# Fitting a minibinder to a strand of gp37

A tryptophan sits on a β-strand of protein gp37 from Paraburkholderia sp. WP4_3_2, its broad indole ring followed by a run of valine and isoleucine. A 69-residue minibinder is modelled against this site. Every structure here is computer-generated, and every effect on binding is predicted from those models rather than measured.

Target sequence: MSDPIHLAAMHECVDWVIVGGESGPHARPMHPTWALDLYEQCAGARVPFLFKQWGEWLPRTDVADIGARKPAGVWLSTEGHAYGDGLAAQREPGDGSMVRLGKKCAGRMLDGREHHAFPTVAA

Starting binder: GIRILRVVERGEYLEIELEAPASELKEIRSDEYIEELKDYGLIKLYGNYIIILIRISEKIYRAFIRIRR

A model of the two together, with the target as the first chain:
Amino acid sequence: MSDPIHLAAMHECVDWVIVGGESGPHARPMHPTWALDLYEQCAGARVPFLFKQWGEWLPRTDVADIGARKPAGVWLSTEGHAYGDGLAAQREPGDGSMVRLGKKCAGRMLDGREHHAFPTVAA
Amino acid sequence: GIRILRVVERGEYLEIELEAPASELKEIRSDEYIEELKDYGLIKLYGNYIIILIRISEKIYRAFIRIRR
Repeated sequence: MSDPIHLAAMHECVDWVIVGGESGPHARPMHPTWALDLYEQCAGARVPFLFKQWGEWLPRTDVADIGARKPAGVWLSTEGHAYGDGLAAQREPGDGSMVRLGKKCAGRMLDGREHHAFPTVAA
Repeated sequence: GIRILRVVERGEYLEIELEAPASELKEIRSDEYIEELKDYGLIKLYGNYIIILIRISEKIYRAFIRIRR
């Protein structure tokens, strides 16, 4: 993400952050660090964080039992540029291997867990 | 209802600022609200999205939405 969001720079106290990936025939992959950067900001500020869904594309490393199949995907730069097949040599160490398995299969596990926090309703 | 305050293009992103009554934002607290925003045309571009909610009064929330175009 070329213009990252900084929650600490906002004028008001943030109460909830929701992140989701793209769905549909033209869906693009979302780099895992885009979501994880916001999660870390939320954790530090004690702001509820909801990772809604990956969308169509998820990290190859999150797919159980994928090794023998090795489905084609893309490499995704931290700037959002997709290239190659996600299997051959990556251009940069930060590039992520992403695979398109569809919204239902991609699910909502980020960094090995669900991030499904909701704000507490104040009386 | 929902009141759109600003829509700004910023590089590859569309940024939307809106206000809505707290009673209409209970669906944001559920899995279904993002689909309703798409149904109202606010998220037409199929971009990845970030939604930031700020309670500005007992009755009104402000939302900042960034969508990758």

The binder's third strand pairs with the target's backbone at Asp15, Trp16, Ile18 and Gly20, with its first helix and fourth strand making further contacts. In each round, a script makes substitutions in the running best, initially this starting design.

## Round 1: R29L + Y49S + I54E

The binder's Arg29, in the first helix, rests against target Trp16 and Phe118. On its third strand, Tyr49 covers target Gly20, and Ile54 meets target Glu12 and Val14. The combination is expected to reduce affinity and is dropped.

Leu29 reaches target Trp16 and Ile18, but Ser49 keeps only its backbone hydrogen bond, and Glu54 moves to target Cys13. Thinner packing along the strand may be responsible, though no substitution is isolated.

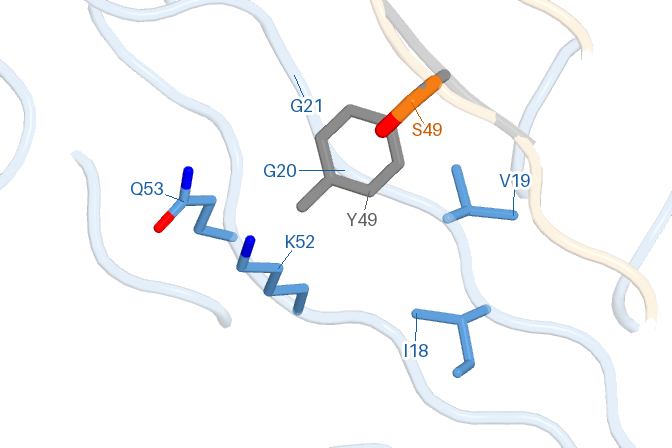
Y49S near target Gly20 and Gln53, with the old side chain gray, the new one orange and target residues blue. Here and below, any dashes link polar atoms that lie close in one sampled model; the description keeps to bonds found in a majority of the models.

## Round 2: Y13K

Tyr13, on the binder's second strand, lies against target Met1. Lysine brings a large predicted loss, so the starting design stays.

The variant cannot be placed reliably on the target. The ring may support the interface or the binder's own fold, but there are no dependable contacts to tell us.

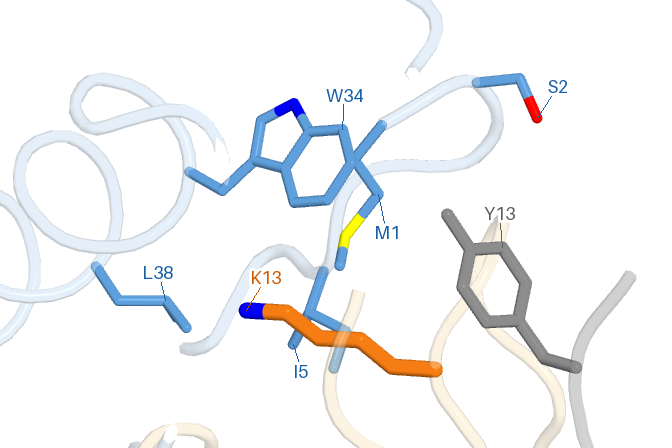
Y13K laid onto the earlier design's pose, near target Met1, Ser2 and Ile5.

## Round 3: Y46G

The binder's loop residue Tyr46 only grazes target Glu22 and Ser23. Removing its side chain is expected to enhance affinity, and this becomes the running best.

Gly46 makes equally little contact, while binder Asn48 trades target Trp34 for Gly21. Glycine allows unusual backbone angles, which may ease the turn into the pairing strand.

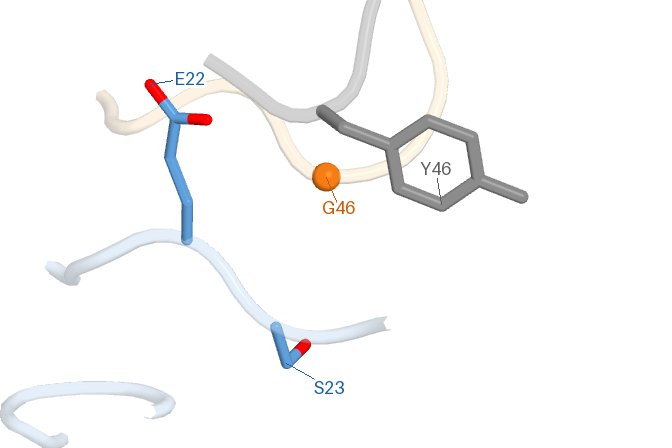
Y46G beside target Glu22 and Ser23.

## Round 4: E12D + R29I

Binder Glu12, in a loop, brushes target Glu79, and binder Arg29 leans on target Trp16 and Phe118. The result is a predicted gain, and both substitutions carry forward.

Asp12 hydrogen-bonds to target Ser2. Ile29 nestles against target Trp16 and Ile18, and its backbone bonds to target Lys52. Binder Asp31 and Leu45 also pick up target Gln53 and His26, respectively. A branched hydrocarbon plausibly suits the greasy patch better than arginine, although either substitution could be contributing.

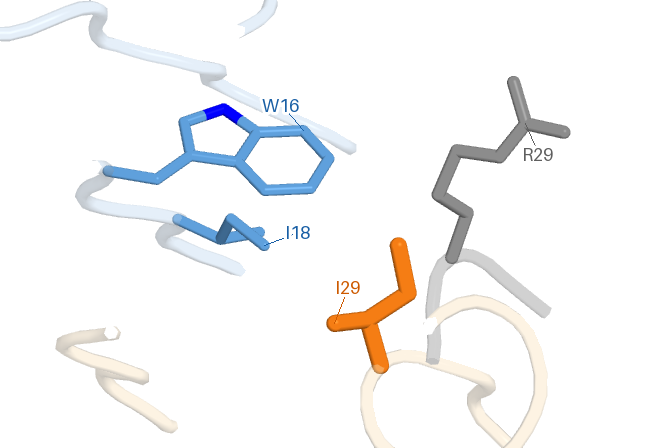
R29I with target Trp16 and Ile18, the old binder laid onto the new pose.

## Round 5: I51S + I52L + I54L

These isoleucines line the binder's pairing strand. Ile51 touches target Ile18, Ile52 touches target Ile5, Met10 and Val14, and Ile54 touches target Glu12 and Val14. Replacing them is expected to reduce affinity sharply, and the variant is discarded.

No convincing complex emerges. Isoleucine's β-branching favors strands, so the changes may undermine both shape and packing.

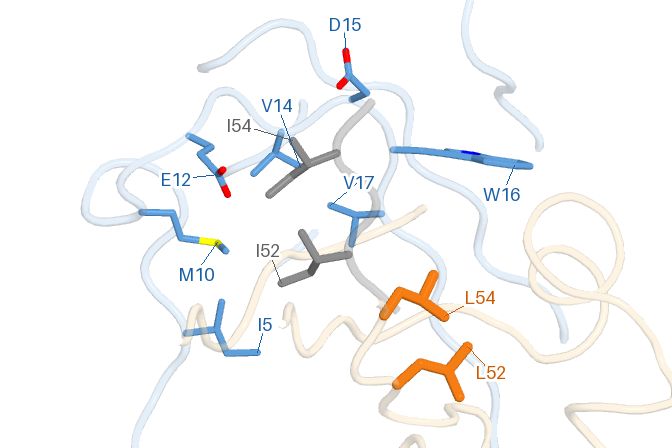
I52L + I54L laid onto the earlier design's pose, near target Ile5, Met10, Glu12 and Val14.

## Round 6: N48R

Early in the same strand, binder Asn48 contacts target Gly21, Glu22 and Met30, with a backbone hydrogen bond to Glu22. The predicted loss is large, and asparagine stays.

Arg48 lies against target Met30 and Trp34 instead, and binder Arg68 loses its salt bridge to target Glu22. The longer side chain probably unsettles the fit around this target loop.

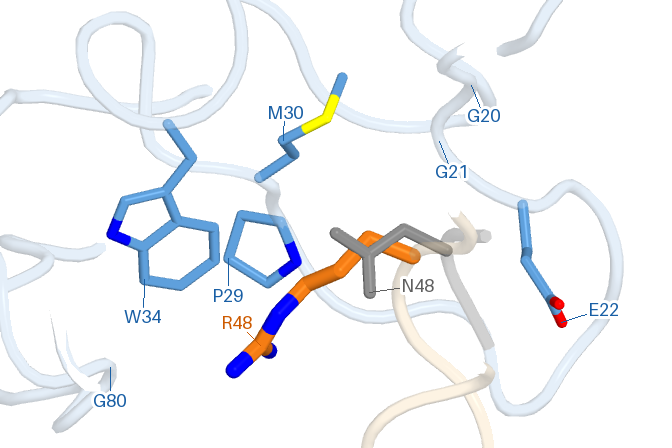
N48R among target Gly21, Glu22, Met30 and Trp34.

## Round 7: G47K

Next door, the backbone of binder Gly47 hydrogen-bonds to target Glu22. Lysine is expected to reduce affinity greatly and is not kept.

Despite its complementary charge, Lys47 hardly reaches target Glu22, and the hydrogen bond disappears. That bond may depend on a geometry glycine adopts more easily.

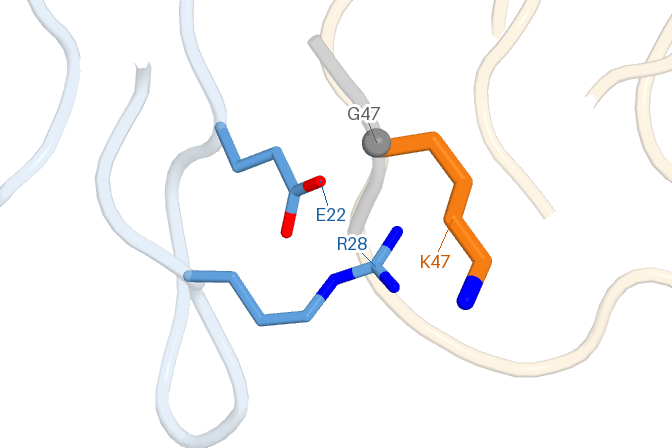
G47K near target Glu22 and Arg28.

## Round 8: L45Y + L53G

The binder's loop residue Leu45 touches target His26. Its strand residue Leu53 sits against target Trp16 and pairs with the backbone there and at Asp15. A large predicted loss leaves the running best unchanged.

Tyr45 finds no lasting partner, and Gly53 gives up both packing and backbone bonds. Glycine likely loosens the strand, though the two effects cannot be separated.

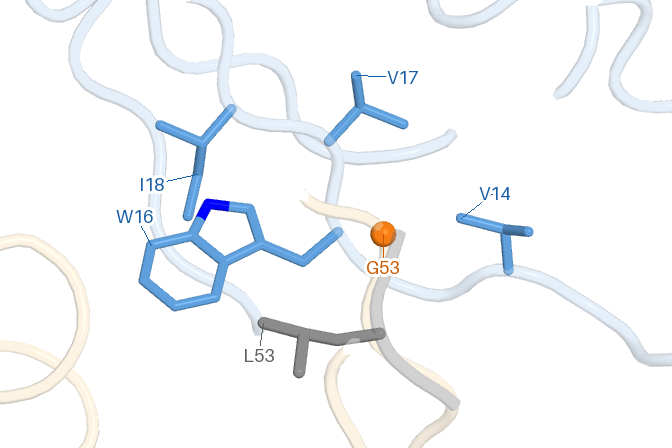
L53G beside target Val14, Trp16 and Ile18.

## Round 9: I56Q + R68K + R69L

Binder Ile56, late in the third strand, skims target Glu12. At the binder's tail, Arg68 forms a salt bridge with target Glu22 and contacts target Arg28, Pro29 and Trp34, while Arg69 bonds through its backbone to target Arg28. The set is dropped after a predicted loss.

Gln56 has no stable contact, and Lys68 and Leu69 make only backbone bonds to target Arg28. Losing the varied interactions of Arg68 is a plausible cause.

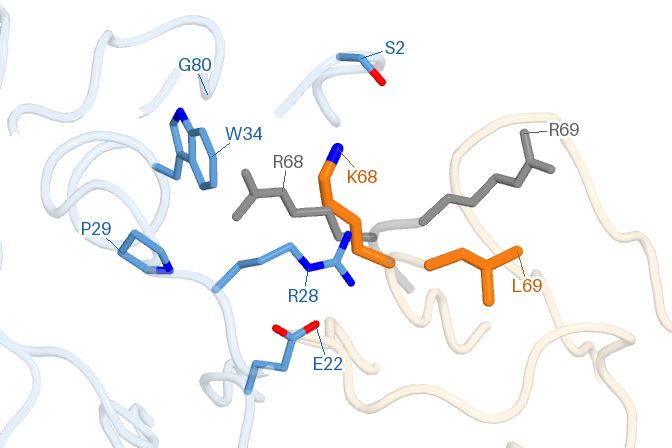
R68K + R69L near target Glu22, Arg28, Pro29 and Trp34.

## Round 10: L25I + G46V

Leu25, in the binder's first helix, touches target Trp16, while binder Gly46 is at the fringe of target Glu22, Ser23 and Arg28. This pair is expected to reduce affinity and is set aside.

The contacts change too little to explain why. Valine might restrict the loop's backbone.

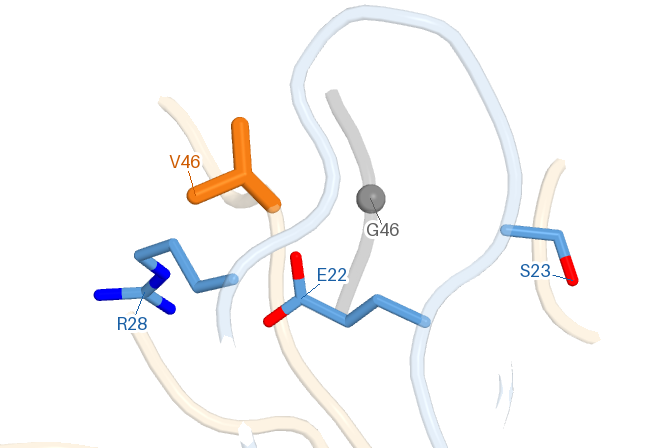
G46V near target Glu22, Ser23 and Arg28.

## Round 11: Y49Q

Binder Tyr49 both pairs with and lies over target Gly20. Glutamine produces a large predicted loss, so tyrosine remains.

The backbone bond survives, but the packing goes, as does the bond from binder Asp31 to target Gln53. A glycine leaves the target's backbone exposed, and a flat ring probably covers it better than a flexible chain.

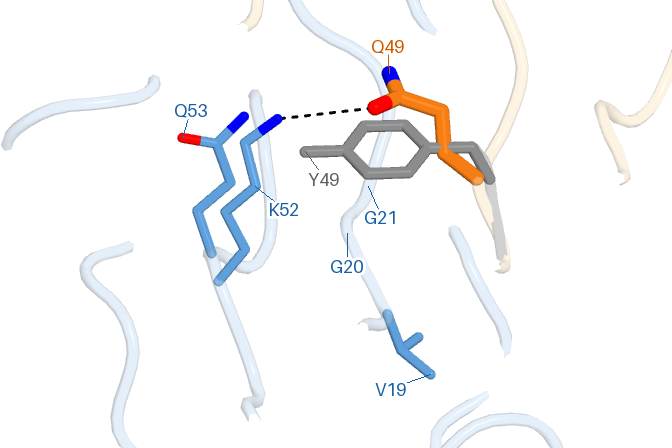
Y49Q with target Gly20, Lys52 and Gln53.

## Round 12: D12E + I29V + G46A

Binder Asp12 bonds to target Ser2, Ile29 spans target Trp16 and Ile18, and Gly46 sits loosely by target Glu22. Each changes by a single carbon, and together they are expected to reduce affinity steeply. None is kept.

Binder Glu12 still reaches target Ser2, but Val29 no longer touches Trp16. That gap may matter, as may a stiffer loop at Ala46.

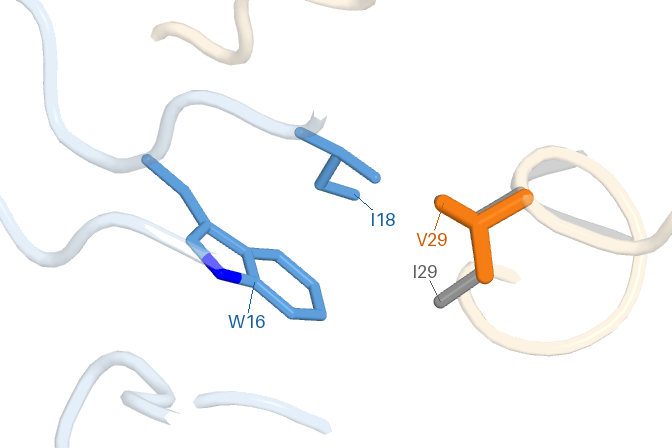
I29V beside target Trp16 and Ile18.

## Round 13: Y49D + I52Q + L53W

On the binder's pairing strand, Tyr49 covers target Gly20, Ile52 meets target Ile5, Met10 and Val14, and Leu53 meets target Trp16. The variant is rejected with a large predicted loss.

Its position on the target is uncertain. Adding charge, polarity and bulk at once may be more than this mostly nonpolar seam tolerates.

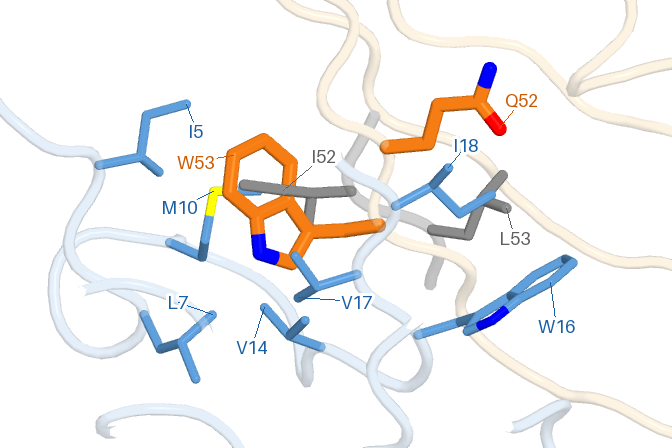
I52Q + L53W laid onto the earlier design's pose, near target Ile5, Met10, Val14 and Trp16.

## Round 14: E9D + I43D + F64Y

The binder's Glu9, in the first strand, and Ile43, in a loop, have no consistent target partners. Its Phe64, in the fourth strand, just brushes target Ile5. These substitutions are expected to enhance affinity, and all join the running best.

Tyr64 settles against target Met10 and hydrogen-bonds to target Glu12, making the added hydroxyl an appealing explanation. The aspartates stay off the interface but could act indirectly, since binder Lys38 gains a salt bridge to target Glu22 and binder Lys44 replaces Leu45 against target His26.

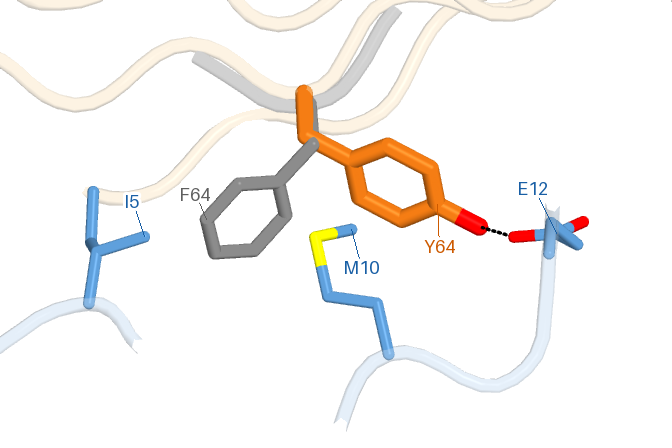
F64Y with target Ile5, Met10 and Glu12.

## Round 15: D12W + L53D

Binder Asp12 now only grazes target Met1 and Ser2, while Leu53 still pairs with target Asp15 and Trp16. The outcome is a large predicted loss, and neither change survives.

The binder shifts, with Trp12 touching target Met1 and Asp53 abandoning its backbone bonds for contact with target Val14. As in round 8, losing Leu53 accompanies broken pairing, suggesting that its packing steadies the strand.

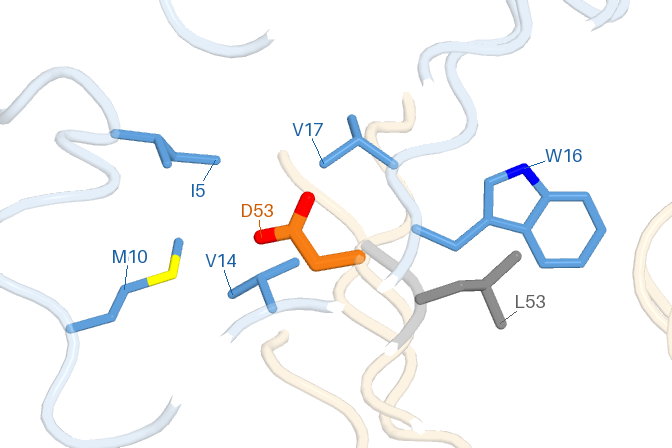
L53D near target Val14 and Trp16, the old binder laid onto the new pose.

## Round 16: S30D + Y49S + R66M

The binder's loop residue Ser30 lightly touches target Lys52, and Tyr49 covers target Gly20 while now also bonding to Gln53. Binder Arg66, in the fourth strand, forms a salt bridge with target Asp3 and rests on Ile5. The changes are expected to reduce affinity substantially and are discarded.

Asp30 has no settled contact, Ser49 retains just its backbone bond, and Met66 cannot form the salt bridge. The losses at positions 49 and 66 may add up.

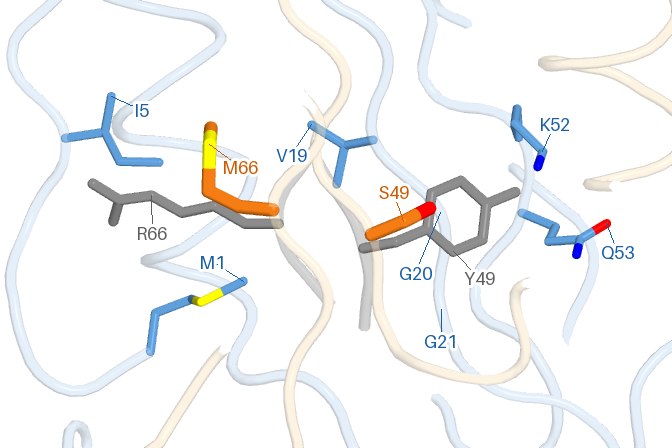
Y49S + R66M with target Met1, Ile5, Gly20 and Gln53.

## Round 17: K38R + Y49A

Lys38, in the binder's second helix, forms a salt bridge with target Glu22, and Tyr49 engages target Gly20 and Gln53. With a large predicted loss, the running best stands.

Arg38 keeps the charge but loses the bridge, and Ala49 offers only backbone pairing. Both could contribute, though round 11 suggests that removing the ring is costly by itself.

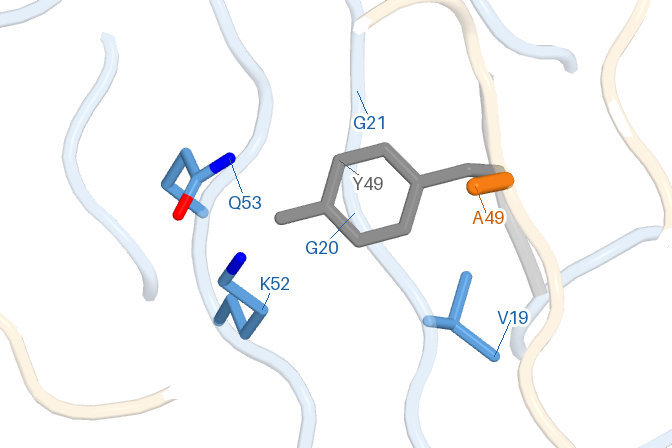
Y49A near target Gly20, Lys52 and Gln53.

## The resulting design

The overall best comes from round 14 and carries E9D + E12D + R29I + I43D + Y46G + F64Y, a large predicted gain over the start.

Final binder: GIRILRVVDRGDYLEIELEAPASELKEIISDEYIEELKDYGLDKLGGNYIIILIRISEKIYRAYIRIRR

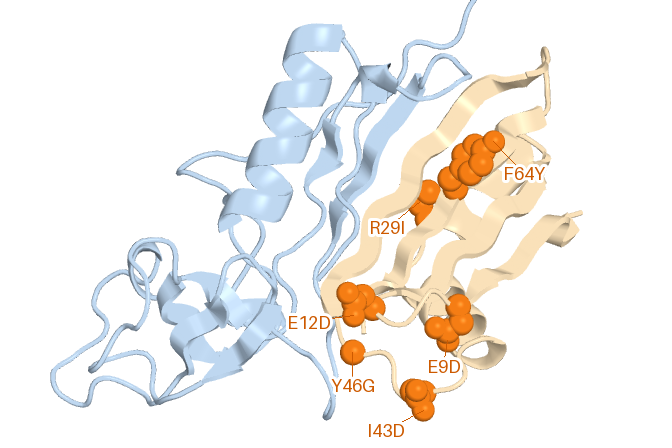
The final complex, with the target pale blue, the binder pale orange and side chains that differ from the start as orange spheres.

## What gp37 wants from a binder

The predictions favor a binder strand that pairs with the target between Asp15 and Gly20 and covers the surrounding surface. That means tyrosine at binder position 49 over target Gly20, leucine at 53 against target Trp16, and isoleucines at 50, 51, 52 and 54. From the binder's first helix, Leu25 and Ile29 add hydrophobic cover for the same tryptophan.

Leading into the strand, the models prefer glycines at binder positions 46 and 47, and asparagine over arginine at 48. Around the rim, they favor binder Tyr13 by the target's N-terminus, Tyr64 by target Met10 and Glu12, Arg66 by target Asp3, and Arg68 by target Trp34, although the last three are tested only in combinations.

The predictions discourage bulk at the entry to the strand, removal of the rings at binder positions 13 and 49, and small or polar replacements for the strand's hydrophobic residues. Backbone pairing alone appears insufficient: several variants keep the hydrogen bond at position 49 and still show a predicted loss.